# Tuning an antibody Fv against rubredoxin

The target is rubredoxin: MLFPVLKEEMVELVQKNASSRWVCLECHYIYDPAKGDKTQEIPPGISFESLPDTWRCPECKILKVKKGVFRRLEE

The starting Fv, numbered sequentially along each chain: VH: EVQLVESGAEVKKPGSSVKVSCKASGYTFTLYAIHWVRQAPGQGLEWMGGINTILGTAYYAQKFQGRVTITADESTSTAYMELSSLRSEDTAVYYCARKGEEYGPVMDVWGQGTTVTVSS VL: QSALTQPASVSGSLGQSVTISCTGTSSDFGEYNSLSWYQQHPGKAPNLMIYEDDRASGVSNRFSGSKSGNTASLTISGLQAEDEADYYCSSSRRSKEYVFGGGTKLTVL

Predicted structure:
């Protein structure tokens, strides 16, 4: 009983975080998983965390992996 | 609705300063950069600078470096542009504009413009 | 800082098409630049019309944008009286710096 309840809450949290938008603190570009990024062949439905390490902000070209550059939007 | 509302018209003497405000409403202020663009009578649009509203870091066109100061106050959702050492050629309409989210690096929402007249 | 070059004026008759050019340098049309077009009626703030080849929300499909080399073009087909306005191209660099063209006055005859 407790095990199934905890699993369901964890799945919902992971799904919510996976759909979160992220803002580039350098230039205000917003990565939206619902839209993806066609300039780098990212289809809709890809979370920010799943973007490849080579992915860059499509507007200012700063690398995803540079620490402190992108911030998750809490919605 | 998303709005940028600027402060009222100003008449200034040469050598003085002007500070124009731009109050944002209808959206989360810190998600969008604010830019300033002026237009002298009968002339084209001229970008002056902008501000990163998250970091509070301003950046300026080289022509205005040293004369313009752009700031933002998150608590009031208001951006400011101050231009010092005014000259007659600074007579213009001053617009604030928001960097858009939907279309990329564009100015999608504009203030109504603030007329600044510098008379000698 | 270089400005984008536009013709000072362009004219066309109702129902015809016109094209407004916008020419810059390689630093205005590079990999990290984005081109856009704004319409401005007298006494009004500019309105975003085109970003690259995409129309802003509510903009008629009579407006289209294209880019080749260091030149961007705005084409307006089926000219109507309300199209009479000033048109500005703009280039952004890395989403922070902007430059505008000198503007083109469109007259509808």
């Amino acid at each position: 009983m407790l095990f199934p309840v905890l699993k369901e809450e964890m799945v919902e949290l992971v799904q919510k975080n996976a759909s979160s938008r992220w803002v580039c603190l350098e230039c205000h570009y917003i990565y939206d998983p619902a839209k993806g990024d066609k300039t780098q062949e990212i289809p809709p439905g890809i979370s920010f965390e799943s973007l490849p390490d080579t992915w860059r902000c499509p507007e200012c070209k700063i690398l995803k992996v540079k620490k402190g550059v992108f911030r998750r939007l809490e919605e | 609705e998303v709005q940028l509302v600027e402060s009222g018209a100003e008449v200034k003497k040469p050598g003085s300063s002007v500070k124009v405000s731009c109050k944002a409403s209808g959206y989360t202020f810190t998600l969008y950069a604010i830019h300033w663009v002026r237009q002298a009578p009968g002339q084209g649009l001229e970008w002056m600078g902008g501000i990163n509203t998250i970091l509070g870091t301003a950046y300026y066109a080289q022509k205005f470096q040293g004369r313009v100061t752009i700031t933002a106050d998150e608590s009031t959702s208001t951006a400011y542009m101050e231009l010092s050492s005014l000259r007659s050629e600074d007579t213009a309409v001053y617009y604030c504009a928001r960097k858009g989210e939907e279309y990329g690096p564009v100015m999608d929402v504009w203030g109504q413009g603030t007329t600044v007249t510098v008379s000698s | 800082q270089s400005a984008l070059t536009q013709p000072a004026s362009v004219s066309g008759s109702l129902g015809q098409s016109v094209t407004i050019s916008c020419t810059g340098t390689s630093s205005d049309f590079g990999e990290y630049n984005s081109l856009s077009w704004y319409q401005q009626h007298p006494g009004k703030a500019p309105n975003l019309m085109i970003y690259e080849d995409d129309r802003a929300s509510g903009v008629s499909n009579r407006f289209s944008g294209s880019k080749s080399g260091n030149t961007a073009s705005l084409t307006i087909s089926g000219l109507q009286a309300e199209d009479e306005a000033d048109y500005y191209c703009s280039s952004s660099r890395r989403s922070k710096e902007y430059v505008f063209g000198g503007g083109t006055k469109l007259t509808v005859l």

All structures and binding outcomes here are computer predictions, not measurements.

## Around target His28 and Glu59

Trial 1 combines heavy-chain Ala33Gln + light-chain Ser95Tyr. The alanine, in CDR-H1, rests against target His28, while the serine, in CDR-L3, contacts target Cys27 and hydrogen-bonds to target Glu59. Predicted affinity decreases, so the starting design remains the current lead. The variant has no reliable binding pose from which to read new contacts. Both swaps put much larger side chains where small ones already reach the target, so crowding is plausible, though neither can be singled out.

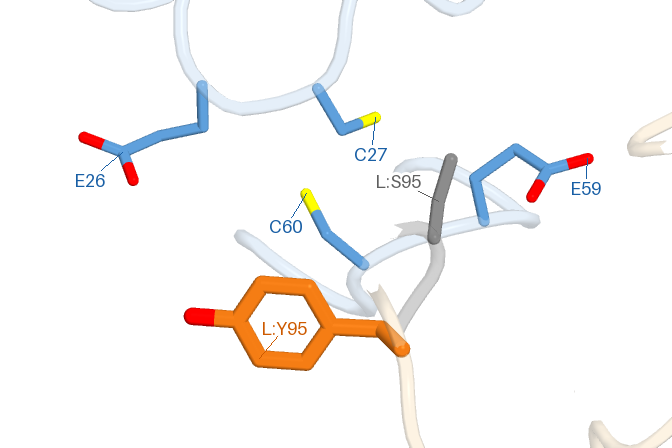
Light-chain Ser95Tyr beside target Glu26, Cys27, Glu59 and Cys60, with the old side chain in gray, the new one in orange and target residues in blue. These views use one predicted model apiece and draw its polar contacts as dashes; only those that persist from model to model count as bonds in the text.

Trial 2 is heavy-chain Ala33Glu + Asn52Arg. Both original residues lie against target His28, and Asn52, in CDR-H2, also hydrogen-bonds to the backbone of target Leu25. This variant is expected to be a much weaker binder and is dropped. Its placement on the target is uncertain. A hydrogen bond to backbone needs the right reach, which arginine probably overshoots, and glutamate may add a poorly solvated charge to the same area.

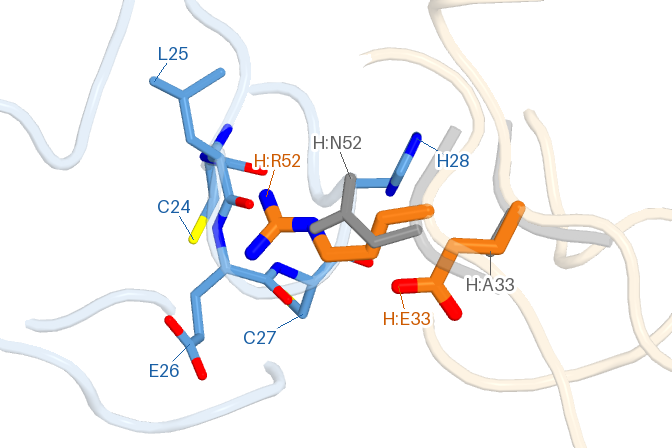
Heavy-chain Ala33Glu + Asn52Arg laid onto the earlier design's pose, with target Cys24 through His28.

Trial 3 makes a single swap in CDR-H2, heavy-chain Thr53Tyr, at a residue that hydrogen-bonds to target His28. The modelled interaction gets weaker, and threonine stays. No dependable pose emerges. Tyrosine also carries a hydroxyl, but at the far end of a rigid ring, so it is unlikely to fit where the compact threonine does.

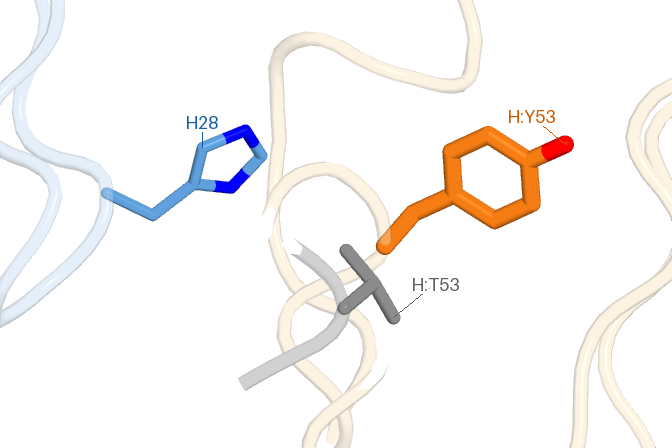
Heavy-chain Thr53Tyr with target His28.

Trial 4 pairs heavy-chain Thr30Gly + Thr53Arg. Both threonines hydrogen-bond to target His28, with Thr30 in CDR-H1 doing so through its backbone. The pair is predicted to be deleterious and is set aside. Again the complex is too uncertain to assign contacts. Excess bulk at position 53 would agree with the tyrosine result, but glycine could also loosen CDR-H1.

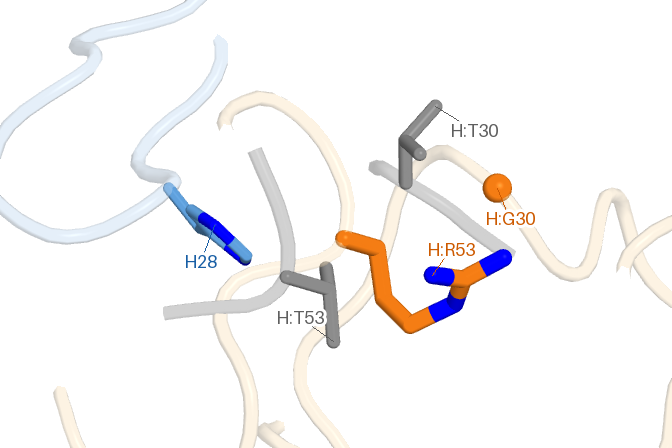
Heavy-chain Thr30Gly + Thr53Arg with target His28.

## The target's lysines and the His28 patch

Trial 5 moves to CDR-L1 with light-chain Tyr32Asp, replacing a ring that lies against target Lys61. Predicted affinity increases, and this becomes the current lead. The aspartate only grazes Lys61, so a direct salt bridge is not the evident cause. Elsewhere, light-chain Asp54 gains a salt bridge to target Lys38, and light-chain Arg94 trades its hydrogen bond to the target Cys60 backbone for contact with Lys61. Heavy-chain Ile54 loses touch with target Val23. A smaller, acidic residue may let the light chain settle more comfortably near these lysines.

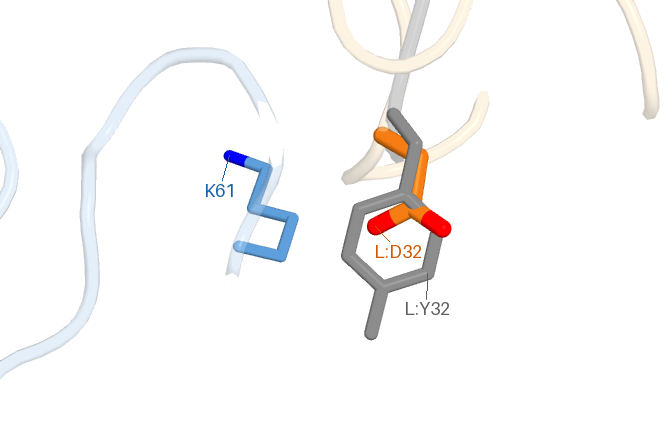
Light-chain Tyr32Asp with target Lys61.

Trial 6 tests heavy-chain Ala33Pro alone, at the alanine that sits against target His28. The result is expected to be a weaker binder than the current lead, so alanine is retained. Proline still contacts His28, and heavy-chain Ile54 regains target Val23. However, heavy-chain Lys99 comes away from His28, and the salt bridge between light-chain Asp54 and target Lys38 disappears. Proline's extra bulk or constrained backbone may shift its neighbors, consistent with this position having little room to spare.

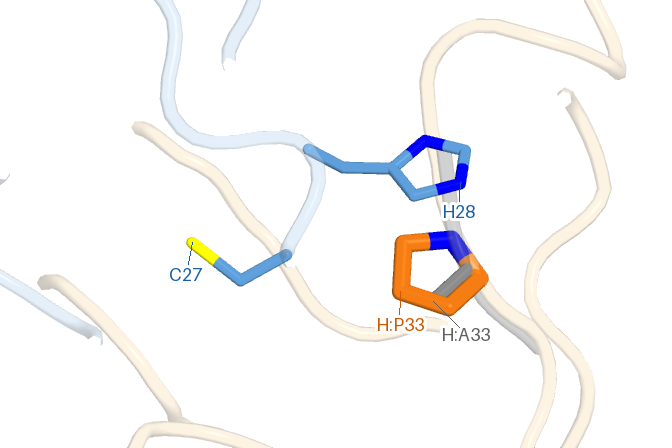
Heavy-chain Ala33Pro with target Cys27 and His28.

Trial 7 reverses a charge in CDR-H3 with heavy-chain Glu102Arg. The glutamate makes only glancing contact with target Lys35. The swap is predicted to be deleterious and is not kept. Arginine finds no lasting partner on the target. Heavy-chain Lys99 gains a hydrogen bond to the target Cys27 backbone, and the backbone of heavy-chain Gly104 gains one to target Glu59, while light-chain Ser95 loses its packing against Glu59. Placing a positive charge near Lys35 may cost more than the new hydrogen bonds return.

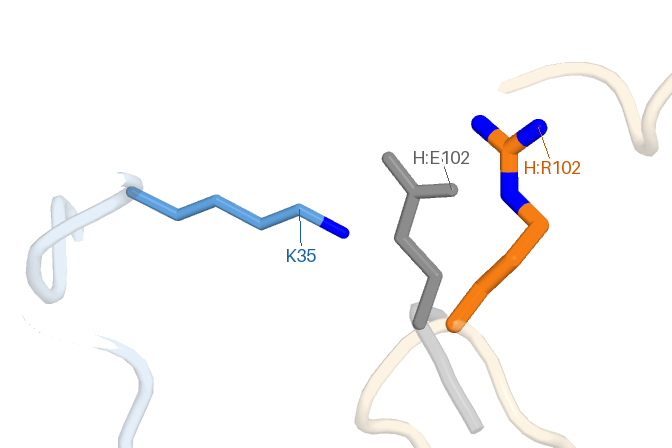
Heavy-chain Glu102Arg with target Lys35.

Trial 8 is heavy-chain Ala33Tyr + Ile54Glu. The alanine touches target His28, and the isoleucine, in CDR-H2, covers target Leu25 and His28. Predicted affinity decreases sharply, leaving the current lead in place. The variant cannot be positioned with confidence. Tyrosine probably crowds the histidine, and glutamate is a poor match for a greasy leucine, but their separate costs are unknown.

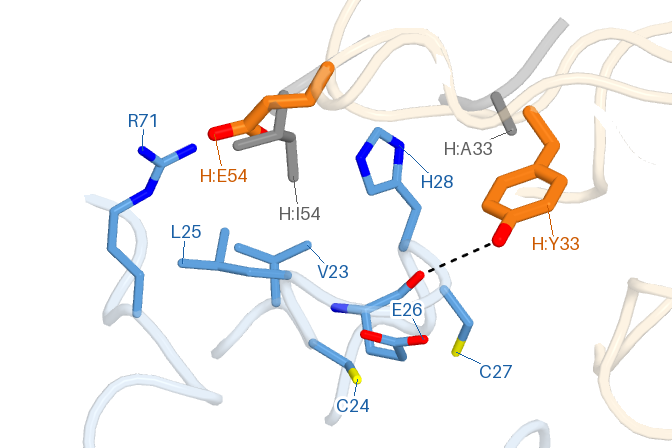
Heavy-chain Ala33Tyr + Ile54Glu with target Val23 through His28 and Arg71.

## CDR-L1 and the CDR-H3 approach to Glu59

Trial 9 is light-chain Asp28Asn, at a CDR-L1 position with no persistent target contact. The modelled interaction gets stronger, and the swap joins light-chain Tyr32Asp in the current lead. Asparagine does not engage the target either, and the contacts do not explain the gain. Removing a charge might affect the loop's shape or electrostatics, but that is conjecture.

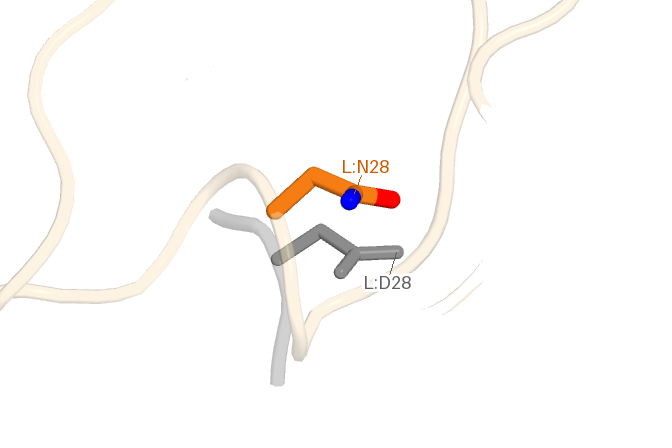
Light-chain Asp28Asn, with no target residue close enough to draw.

Trial 10 adds a side chain in CDR-H3 through heavy-chain Gly104Asn, where the glycine just brushes target Glu59. The variant is expected to be a far weaker binder and is discarded. It yields no trustworthy pose. Glycine fits tight spaces and adopts backbone angles that other residues find costly, and either property could matter here.

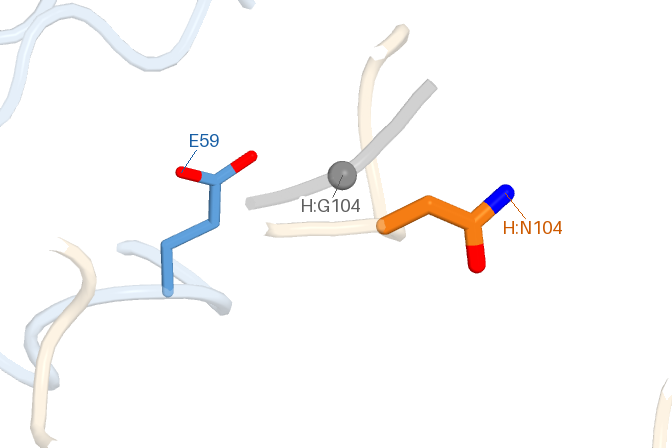
Heavy-chain Gly104Asn with target Glu59.

Trial 11 tries heavy-chain Gly104Tyr, replacing the same glycine beside target Glu59. Predicted affinity decreases steeply, so glycine stays. The new ring reaches target Thr39 and heavy-chain Tyr103 meets target Tyr29, while light-chain Ser95 no longer packs against Glu59. Since two quite different side chains both fare badly, the loop likely depends on glycine's size or flexibility, and added aromatic contact does not compensate.

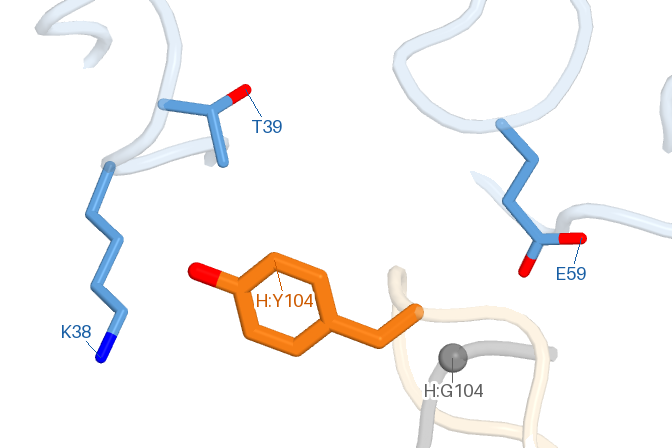
Heavy-chain Gly104Tyr with target Lys38, Thr39 and Glu59.

## Loops facing target Leu25 to Ile30 and Glu59

Trial 12 combines heavy-chain Thr53Asn + Pro105Lys. In the current lead, the Thr53 backbone hydrogen-bonds to target His28, and Pro105 in CDR-H3 leans on target Glu59. The modelled interaction gets much weaker, and neither swap is carried forward. Asparagine preserves the backbone bond, but lysine hardly contacts Glu59 despite its opposite charge. Glu59 gains a hydrogen bond from the heavy-chain Gly104 backbone and loses its packing with light-chain Ser95. Losing proline's fit and rigidity is a reasonable explanation, although the asparagine may contribute too.

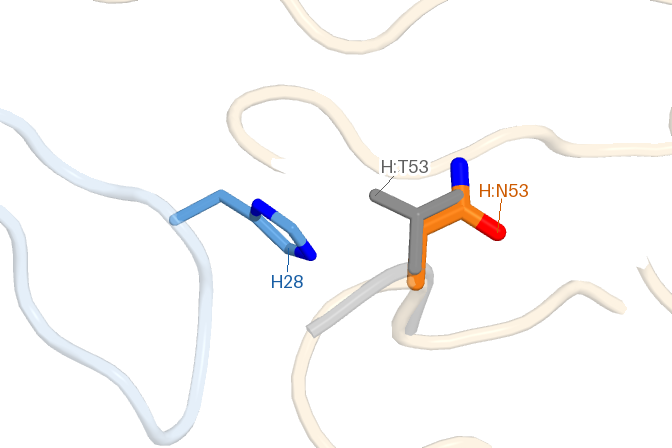
Heavy-chain Thr53Asn with target His28.

Trial 13 removes a methyl group with heavy-chain Thr30Ser. At this stage the threonine only skims target His28. The swap is predicted to be neutral, and the current lead is unchanged. Serine makes the same faint contact, suggesting that the methyl contributes little.

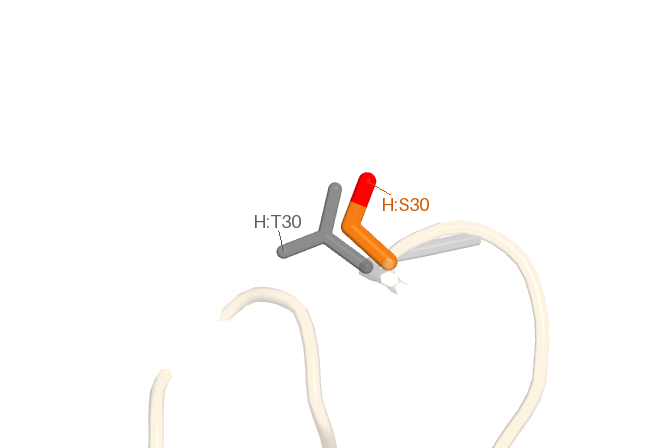
Heavy-chain Thr30Ser, with no target residue near enough to show.

Trial 14 is light-chain Ser95Gly, at the serine that sits against target Cys27 and Glu59 and hydrogen-bonds to the latter. This variant is expected to be a stronger binder and becomes the current lead. Glycine keeps only marginal contact with Glu59. Meanwhile, heavy-chain Lys99 exchanges its packing on target His28 for a hydrogen bond to the Cys27 backbone, and heavy-chain Glu101 gains contact with target His28 and Tyr29. The salt bridge from light-chain Asp54 to target Lys38 is lost, so it appears dispensable. Removing the side chain may let CDR-H3 seat better, a reading compatible with the tyrosine variant in trial 1.

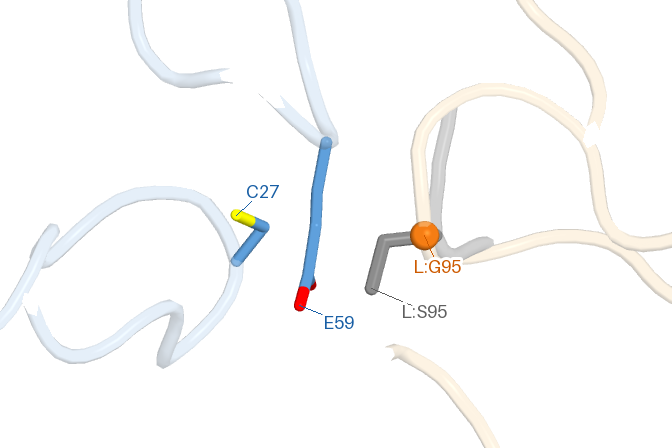
Light-chain Ser95Gly with target Cys27 and Glu59.

Trial 15 introduces heavy-chain Thr30Arg, where the threonine's backbone now hydrogen-bonds to target His28. The swap is predicted to be strongly deleterious, and threonine remains. Arginine keeps the backbone bond, and the contact changes occur at heavy-chain Glu101, which leaves target His28, Tyr29 and Glu59 and forms a salt bridge with target Arg21. These shifts do not clearly account for so large a penalty. Given that serine is tolerated, arginine's length or charge may disturb how the heavy chain sits.

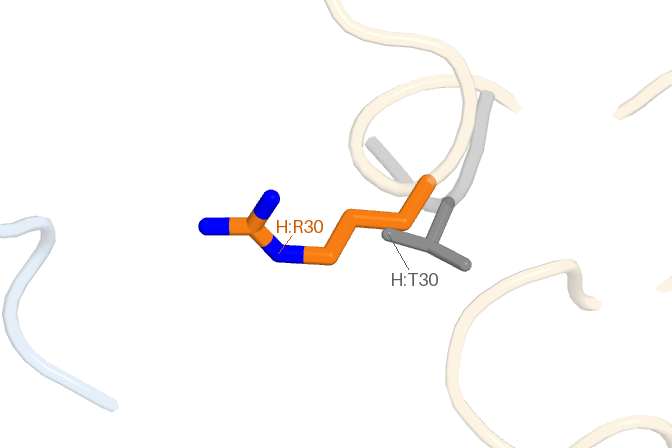
Heavy-chain Thr30Arg, with no target residue within drawing range.

Trial 16 is heavy-chain Leu55Pro + Glu101Asn. The leucine, in CDR-H2, scarcely reaches target Leu25. The glutamate, in CDR-H3, lies against target His28, Tyr29 and Ile30, close to the like charge of target Glu59. Predicted affinity increases, and both swaps enter the current lead. Proline now nestles against Leu25, while asparagine keeps only the Ile30 contact. Better nonpolar packing and relief of charge repulsion are both plausible causes, and this trial cannot separate them.

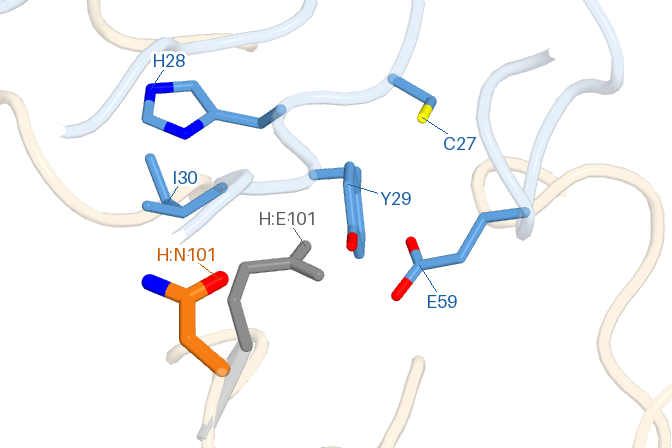
Heavy-chain Glu101Asn with target Cys27, His28, Tyr29, Ile30 and Glu59.

## The interface as a whole

The best design overall carries heavy-chain Leu55Pro + Glu101Asn and light-chain Asp28Asn + Tyr32Asp + Ser95Gly. It is expected to be a much stronger binder than the starting Fv, and its interface is modelled with confidence.

Its sequence is: VH: EVQLVESGAEVKKPGSSVKVSCKASGYTFTLYAIHWVRQAPGQGLEWMGGINTIPGTAYYAQKFQGRVTITADESTSTAYMELSSLRSEDTAVYYCARKGNEYGPVMDVWGQGTTVTVSS VL: QSALTQPASVSGSLGQSVTISCTGTSSNFGEDNSLSWYQQHPGKAPNLMIYEDDRASGVSNRFSGSKSGNTASLTISGLQAEDEADYYCSSSRRGKEYVFGGGTKLTVL

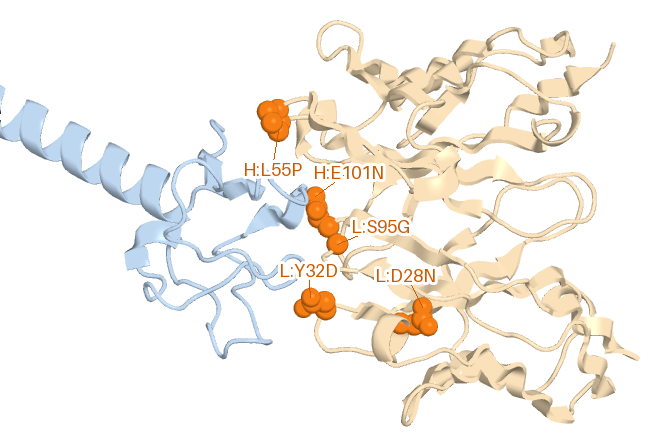
The whole final complex, with the target in pale blue, the binder in pale orange and side chains that differ from the start as orange spheres.

The predictions favor a binder that fits closely around target Leu25 through His28. On the heavy chain, that means a small Ala33 against the histidine, with hydrogen bonds to it from Thr53 and the Thr30 backbone. A short, polar Asn52 bonds to the backbone of target Leu25 and Glu26. Nonpolar heavy-chain residues cover the nearby hydrophobic surface, with Ile54 on target Val23 and Leu25, Pro55 on Leu25, and Leu31 on target Leu73.

Charge is favored where it has a well-placed partner: heavy-chain Lys99 with target Glu59, and light-chain Lys96 with target Glu26. Around these salt bridges, heavy-chain Pro105 rests on Glu59, neutral heavy-chain Asn101 on target Ile30, and light-chain Arg94 on target Cys60. The predictions prefer glycine at heavy-chain 104 and light-chain 95, both beside Glu59. In CDR-L1 they prefer aspartate at 32 and, for unclear reasons, asparagine at 28.

The clearest things to avoid, judging by single swaps, are arginine at heavy-chain 30 or 102, proline at 33, tyrosine at 53 and added bulk at 104. Larger residues at heavy-chain 33 and charged replacements at 52, 54 or 105 also look unfavorable, though that evidence comes only from paired swaps. Overall, predicted binding to this surface benefits more from compact residues that fit than from long side chains reaching for extra contacts.